# Designing a nanobody against a GNAT family acetyltransferase

The target is a GNAT family N-acetyltransferase from Actinomycetes.

Target sequence: MEPVEINAGTWYLRALRADDRVDDRPALADLGEHRADYVSALAAQWDSDALYSWAVCEPTTGELLAEVTLDPATRTVTTRARPGHEQAGQTGADAVQRFAAAMLG

Starting nanobody, numbered sequentially along the chain: QVQLVETGGGLVQAGGSLRLSCATSGFTVSRRIMGWYRQAPGKERELVASISKKGGTFYADSVKGRFTISRDNAKNTISLEMNSLKPDDTAVYYCNILRGRELRRSNWGQGTQVTVSS

Predicted complex (target, then binder):
Amino acid sequence: MEPVEINAGTWYLRALRADDRVDDRPALADLGEHRADYVSALAAQWDSDALYSWAVCEPTTGELLAEVTLDPATRTVTTRARPGHEQAGQTGADAVQRFAAAMLG
Amino acid sequence: QVQLVETGGGLVQAGGSLRLSCATSGFTVSRRIMGWYRQAPGKERELVASISKKGGTFYADSVKGRFTISRDNAKNTISLEMNSLKPDDTAVYYCNILRGRELRRSNWGQGTQVTVSS
């Protein structure tokens, strides 16, 4: 499907980006994710409904604080948070679980 | 040919109500996950509400308790009842299928404008 933005209280959730306006790759490196094609691979997975992925963003800066993924086949939600941002990751994961329950159930 | 036609927008004062309608053709709404999106000028399009094949609903936090999505299978339509409207609800509203590879090729309707004055 086309990527879906989700508001989760203080946080907003968007697709991951690696373009000239927004580049999530430095934050992803902080999570241990270094693959050069990672963001483009996530975009292809959105398009094929194979996996959905969100950046949990600081609303003022747009900085990726955590990554949340949803496997639509298993309804499994997984999160990776940067150090000190575990609450942002959990809040984002809870919002994605509500989305999954409503949309995939 | 899939077609989606949004109607029911207009100018309304804050605190007012509107009901949007989405007429569909080329598919059966009860066999798809359907949603309402909105796009304000200079912002990305956002999902506002959705309805699953089994009638389960999802709402964005900004509209929860104020908006209600519904489906009429006999008319092949979905609707959005919008209450307690705020200036921040001002946007073009679109309906679409949430999942389906064939529909990701930019078959969005023209949308319907909702303008909420203070």
């Amino acid at each position: 499907m086309e990527p879906v933005e989700i508001n989760a209280g203080t946080w907003y959730l968007r697709a991951l980006r690696a373009d000239d306006r927004v580049d999530d790759r430095p934050a992803l490196a902080d999570l241990g994710e270094h693959r050069a094609d990672y963001v483009s691979a996530l975009a292809a997975q959105w398009d094929s409904d194979a996996l959905y992925s969100w950046a949990v963003c600081e609303p003022t800066t747009g900085e990726l604080l955590a990554e949340v993924t949803l496997d639509p086949a298993t309804r499994t939600v997984t999160t990776r948070a940067r150090p000190g941002h575990e609450q942002a990751g959990q809040t984002g994961a809870d919002a994605v679980q509500r989305f999954a329950a409503a949309m995939l159930g | 040919q899939v077609q989606l036609v949004e109607t029911g927008g207009g100018l309304v004062q804050a605190g007012g109500s509107l009901r949007l309608s989405c007429a569909t053709s080329g598919f059966t709404v009860s066999r798809r996950i359907m949603g309402w999106y909105r796009q304000a000028p200079g912002k990305e399009r956002e999902l506002v509400a959705s309805i699953s094949k089994k009638g389960g609903t999802f709402y964005a936090d900004s509209v929860k308790g104020r908006f209600t999505i519904s489906r009429d299978n006999a008319k092949n339509t979905i609707s959005l009842e919008m209450n307690s409207l705020k200036p921040d609800d001002t946007a073009v509203y679109y309906c679409n299928i949430l999942r389906g590879r064939e529909l990701r090729r930019s078959n969005w309707g023209q949308g319907t404008q909702v303008t909420v004055s203070s």

However plausible they look, all the structures and binding effects here are computed, not measured.

## The CDR loops

Step 1: what does I33→Q + R99→N do to the nanobody? In CDR1, I33 grazes the target's M103. In CDR3, R99 lies against the target's D49, forms a salt bridge with it and hydrogen-bonds to target Y52.

Result: the modelled interaction gets weaker, and no reliable pose emerges. Asparagine lacks arginine's reach and charge, while glutamine puts a polar group beside a greasy methionine. Either could be responsible.

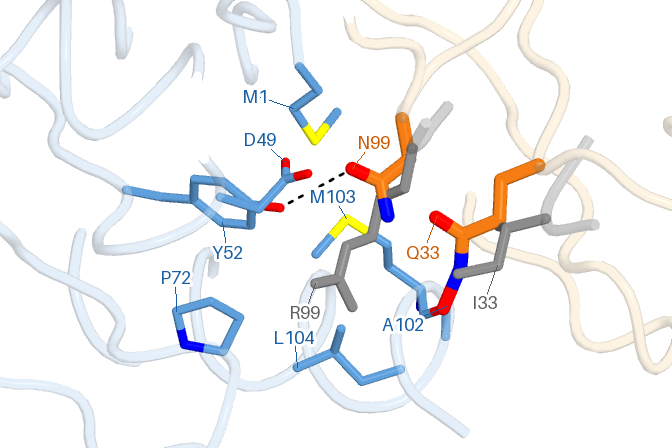
R99→N + I33→Q near target M1, D49, Y52 and M103, with old side chains in gray, new ones in orange and target residues in blue. The close-ups each come from a single predicted structure, whose polar contacts are dashed; the text goes by what most predictions agree on, which may be fewer bonds.

Step 2: how does I33→A + K54→I fare? I33 has its light contact with target M103, and K54, in CDR2, rests against target G105.

Result: the modelled interaction weakens, again without a dependable pose. Alanine may be too short to reach M103, and isoleucine may suit the target's chain end poorly, but the two effects cannot be separated.

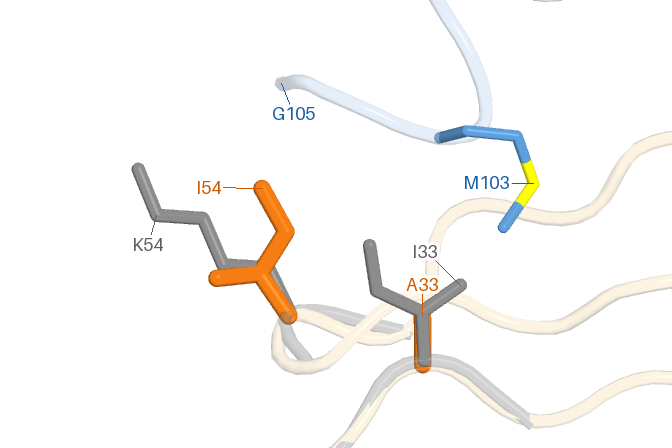
K54→I + I33→A, overlaid on the earlier pose, with target M103 and G105.

Step 3: does R31→T matter? This CDR1 arginine has no consistent contact with the target.

Result: the modelled interaction is essentially unchanged. Threonine makes no lasting contact either, so the position appears to lie outside the interface. The starting design remains the incumbent, the best so far.

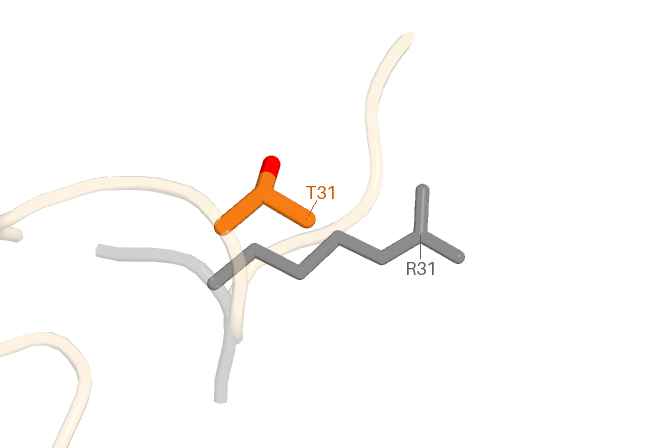
R31→T, with no target residue near enough to draw.

Step 4: what about I33→L + T57→I? I33 only brushes target M103, and T57, in CDR2, does the same to target A102.

Result: the modelled interaction gets stronger, and both swaps enter the incumbent. L33 now packs against M103, perhaps because leucine branches farther from the backbone, while I57 still just grazes A102. Hydrogen bonds also appear from binder L47, S52 and D61 to the backbones of target E5, A102 and G9, respectively. This step alone cannot divide the credit.

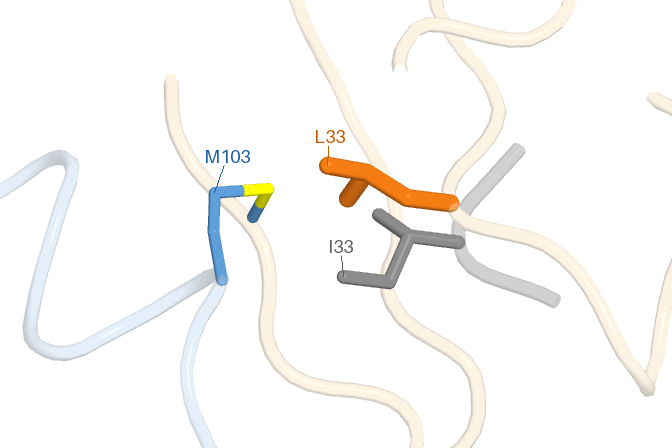
I33→L beside target M103.

Step 5: where does R99→T + R105→M lead? Binder R99 contacts target M1 and D49, with a salt bridge to D49 and a hydrogen bond to Y52. Binder R105 lies against target E2 and pairs with its charge.

Result: the modelled interaction becomes far weaker, with no trustworthy pose. Both swaps remove a positive charge facing an acidic residue, a likely cause, though their shares are unknown.

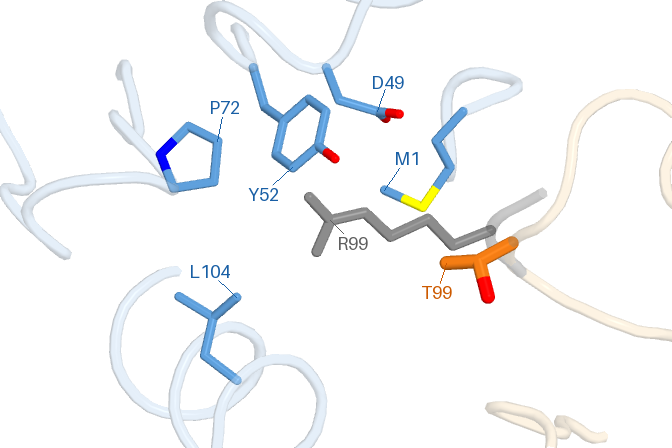
R99→T, with target residues including M1, D49 and Y52.

## CDR2 and the target's C-terminal helix

Step 6: what happens with S50→M? In the incumbent, this small CDR2 serine makes only glancing contact with target F99.

Result: a stronger modelled interaction, so M50 is carried forward. Methionine packs against F99, A102 and M103 on the target's helix, and its flexible, nonpolar chain probably fills space that serine left empty. The backbones of binder Y59 and D61 gain hydrogen bonds to target R98 and N7, respectively, although binder R99 stops packing against D49.

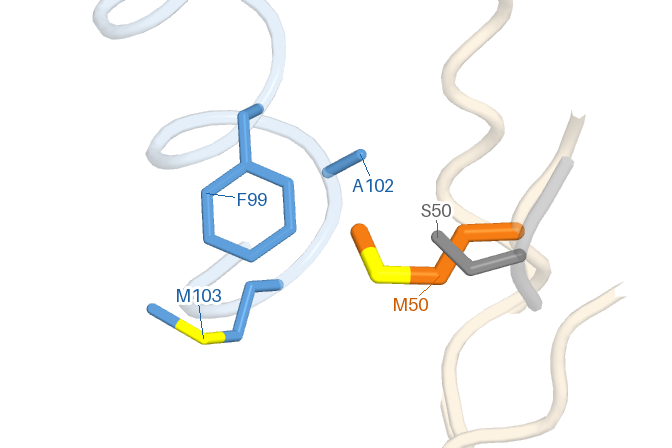
S50→M with target F99, A102 and M103.

Step 7: what does I57→T, a return to the original residue, change? Binder I57 sits just within reach of target A102.

Result: the modelled interaction gets weaker, so I57 stays. Threonine skims M103 instead, and the binder loses both S62's backbone hydrogen bond to target N7 and R99's salt bridge to target D49. Isoleucine therefore matters in this background. Its own light contact does not explain why, though it may help position CDR2.

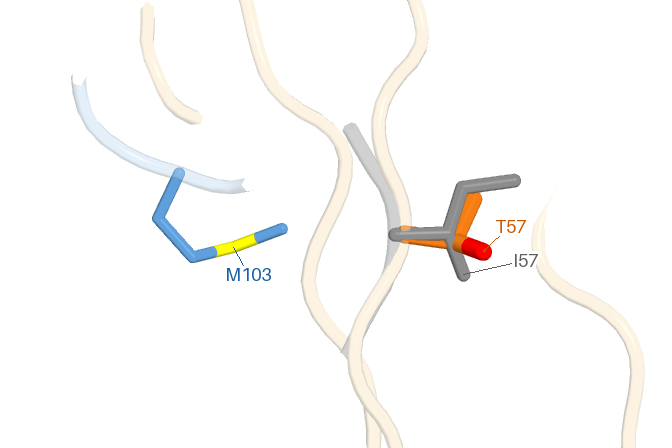
I57→T near target M103, with the old binder overlaid on the new pose.

Step 8: how does the design respond to S52→Y? Binder S52 hydrogen-bonds to the backbone of target A102.

Result: the modelled interaction is much weaker, and no convincing pose is found. A serine this close to the helix backbone probably leaves too little room for an aromatic ring.

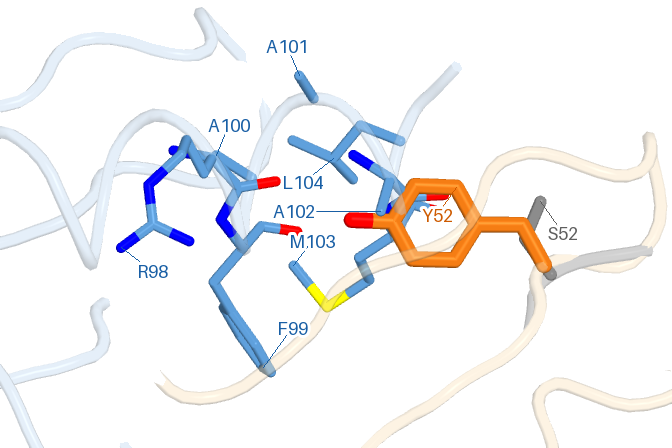
S52→Y, overlaid on the earlier pose, beside target residues R98 through L104.

Step 9: what comes of M50→W + G56→K? M50 nestles against target F99, A102 and M103, while binder G56 lightly touches A102.

Result: the modelled interaction weakens, and the nanobody adopts a different pose. W50 hydrogen-bonds to target D37 and packs against S40, A41 and A44, while K56 finds no steady partner. Rigid tryptophan may not fit where methionine did, but the lysine could also drive the move.

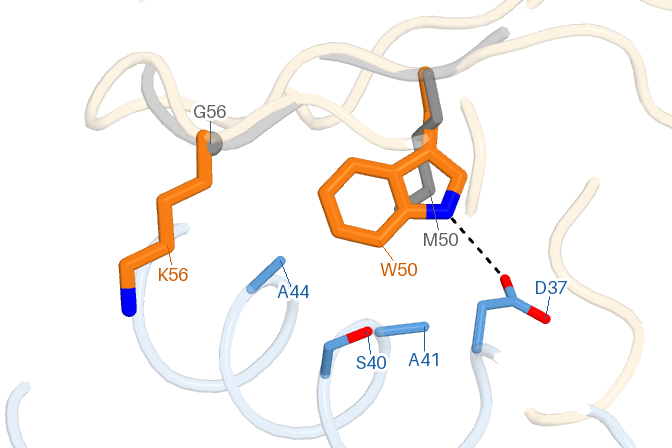
M50→W + G56→K with target D37, S40, A41 and A44, the old binder overlaid on the new pose.

## CDR3 and the surface around target D47 and M1

Step 10: what is the effect of R101→Y? This CDR3 arginine forms a salt bridge with target D47.

Result: the modelled interaction gets weaker. Tyrosine holds no consistent contact with the target, suggesting that the position's value lies in a positive charge that can reach the aspartate.

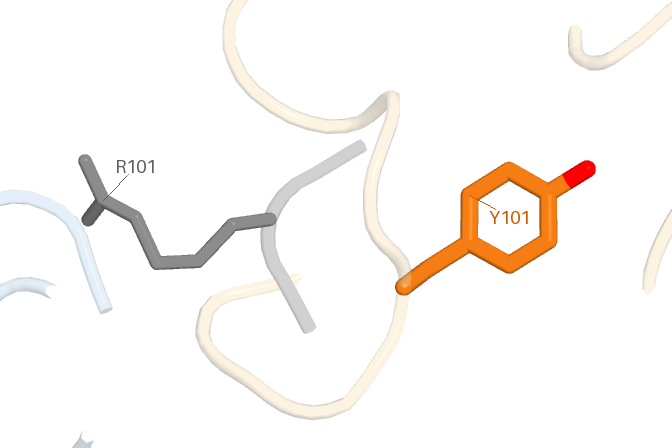
R101→Y, with the old binder overlaid on the new pose and no target residue close enough to show.

Step 11: and R99→V + R101→G? Binder R99 rests on target M1 and pairs with D49, while binder R101 pairs with D47.

Result: the modelled interaction weakens sharply, leaving no reliable pose. Neither replacement can pair with an aspartate, and glycine may also loosen the loop. The result fits a need for positive charge here without isolating R99's part.

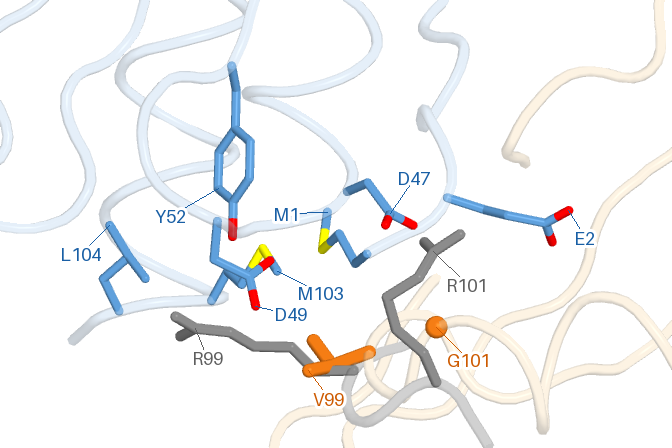
R99→V + R101→G, with target residues including M1, D47 and D49.

Step 12: what does L98→Y bring? Binder L98, in CDR3, makes faint contact with target M1 and F99.

Result: a far weaker modelled interaction, with no dependable pose. Light contact need not mean spare room. The larger, hydroxyl-tipped ring may crowd this nonpolar spot or distort CDR3.

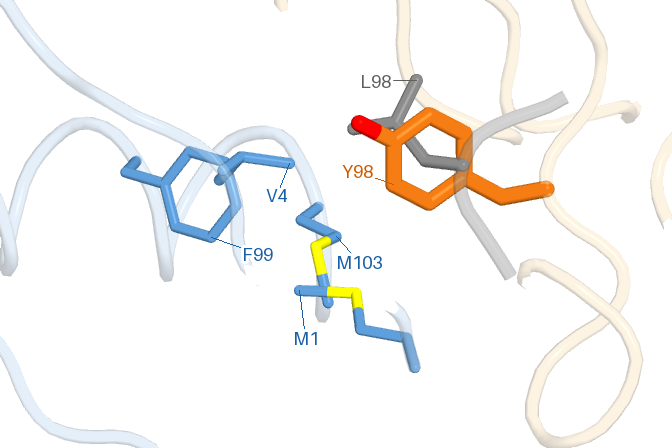
L98→Y with target M1, V4, F99 and M103.

## Along the helix and across to CDR3

Step 13: how does G56→N play out? This CDR2 glycine has no side chain and only skims target A102.

Result: the modelled interaction strengthens, and N56 joins the incumbent. Asparagine packs against A102, and binder K54 gains a hydrogen bond to the backbone of target G105, while S52 loses its bond to A102. A modest side chain seems to seat the loop better at the helix end. Losing the S52 bond is evidently tolerable, which points to bulk as the problem in step 8.

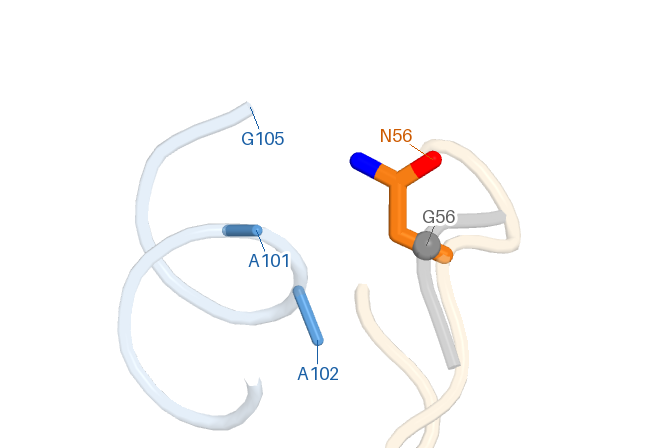
G56→N near target A101, A102 and G105.

Step 14: what follows from F58→L? The ring of binder F58 lies against target I6, R98 and F99, spanning a strand and the helix.

Result: the modelled interaction gets weaker, and the pose shifts. L58 contacts V4, F99 and M103 instead. Binder Y37, S52 and N56 gain contacts with target E2, M103 and the A102 backbone, respectively, but L33 leaves M103, and framework residues E44 and E46 leave target E5. The broad ring probably holds an alignment that leucine cannot.

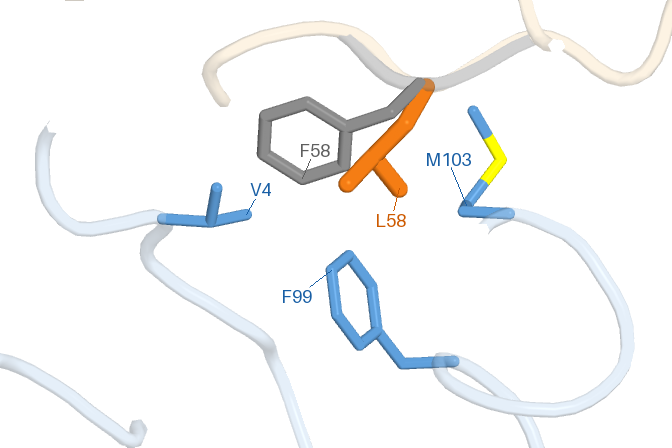
F58→L with target V4, F99 and M103, the old binder overlaid on the new pose.

Step 15: what about I57→V + R101→W? Binder I57 grazes target A102, and binder R101 has its salt bridge to target D47.

Result: the modelled interaction becomes much weaker. V57 still brushes A102, but W101 has no stable contact. Binder S62 loses its hydrogen bond to target N7, and a new salt bridge from binder E44 to target R17 does not compensate. Since other swaps at each position hurt on their own, both may contribute.

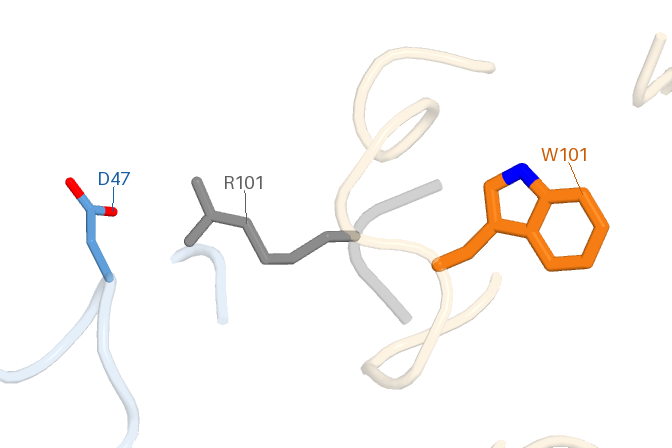
R101→W near target D47.

Step 16: what does L33→R + S52→Y do? L33 packs against target M103, while S52 now only lightly touches target A102.

Result: the modelled interaction is far weaker, and no credible pose appears. Y52 alone was already very damaging in step 8. A charge beside M103 could add to the trouble, but this pair cannot show that.

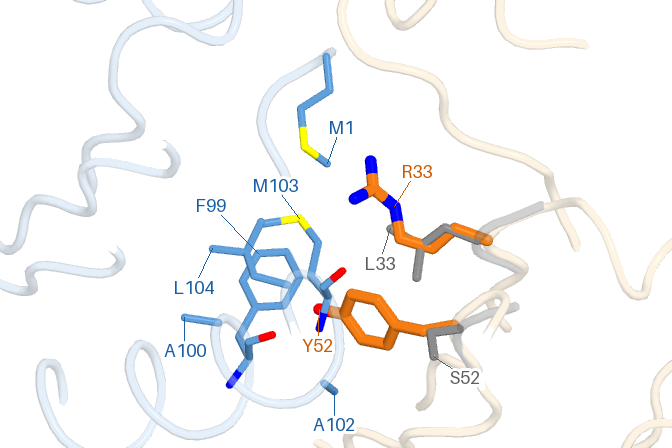
S52→Y + L33→R, overlaid on the earlier pose, with target residues including F99, A102 and M103.

Step 17: how does K54→T fare? Binder K54 rests against target G105 and hydrogen-bonds to its backbone.

Result: the modelled interaction weakens. Threonine makes only marginal contact with G105, although binder L98 gains packing against target F99. Lysine's length and charge probably suit the target's chain end better than a short, branched side chain.

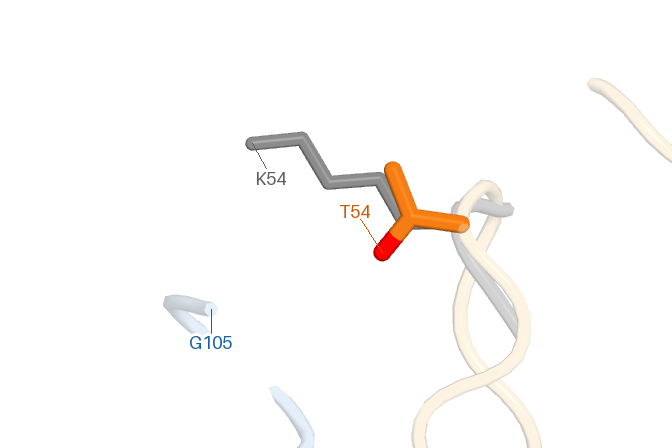
K54→T beside target G105.

## What this target wants

The best design is the incumbent from step 13. It carries I33→L + S50→M + G56→N + T57→I, has a confidently predicted interface, and its modelled interaction is far stronger than the starting design's.

Final sequence: QVQLVETGGGLVQAGGSLRLSCATSGFTVSRRLMGWYRQAPGKERELVAMISKKGNIFYADSVKGRFTISRDNAKNTISLEMNSLKPDDTAVYYCNILRGRELRRSNWGQGTQVTVSS

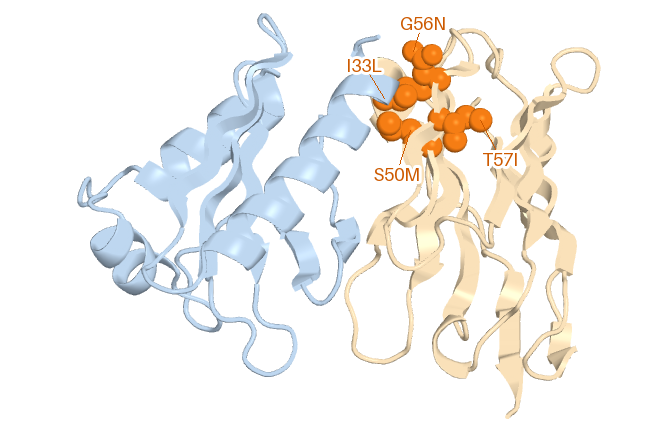
The final complex, with the target in pale blue, the binder in pale orange and side chains changed from the start as orange spheres.

The predictions favor well-fitted nonpolar cover for the target's helix face at F99, A102 and M103: flexible methionine at binder position 50, an aromatic ring at 58 and, with less direct evidence, leucine at 33. Around it, they favor a small residue at 52, long, positive lysine at 54, compact asparagine at 56 and isoleucine at 57.

In CDR3, they favor leucine at 98 and arginine at 101, opposite target D47. Binder R99, which ends up against target M1, and R105 also seem worth keeping, though neither was swapped alone. The framework, never varied here, contributes too: L47 packs on target V4 and F99 and pairs backbones with E5, S62 hydrogen-bonds to N7, and D61 forms a salt bridge with target R98.

The predictions argue against tyrosine at 52 or 98, probably against tryptophan at 50, and against shrinking F58 or K54 or stripping positive charge from CDR3.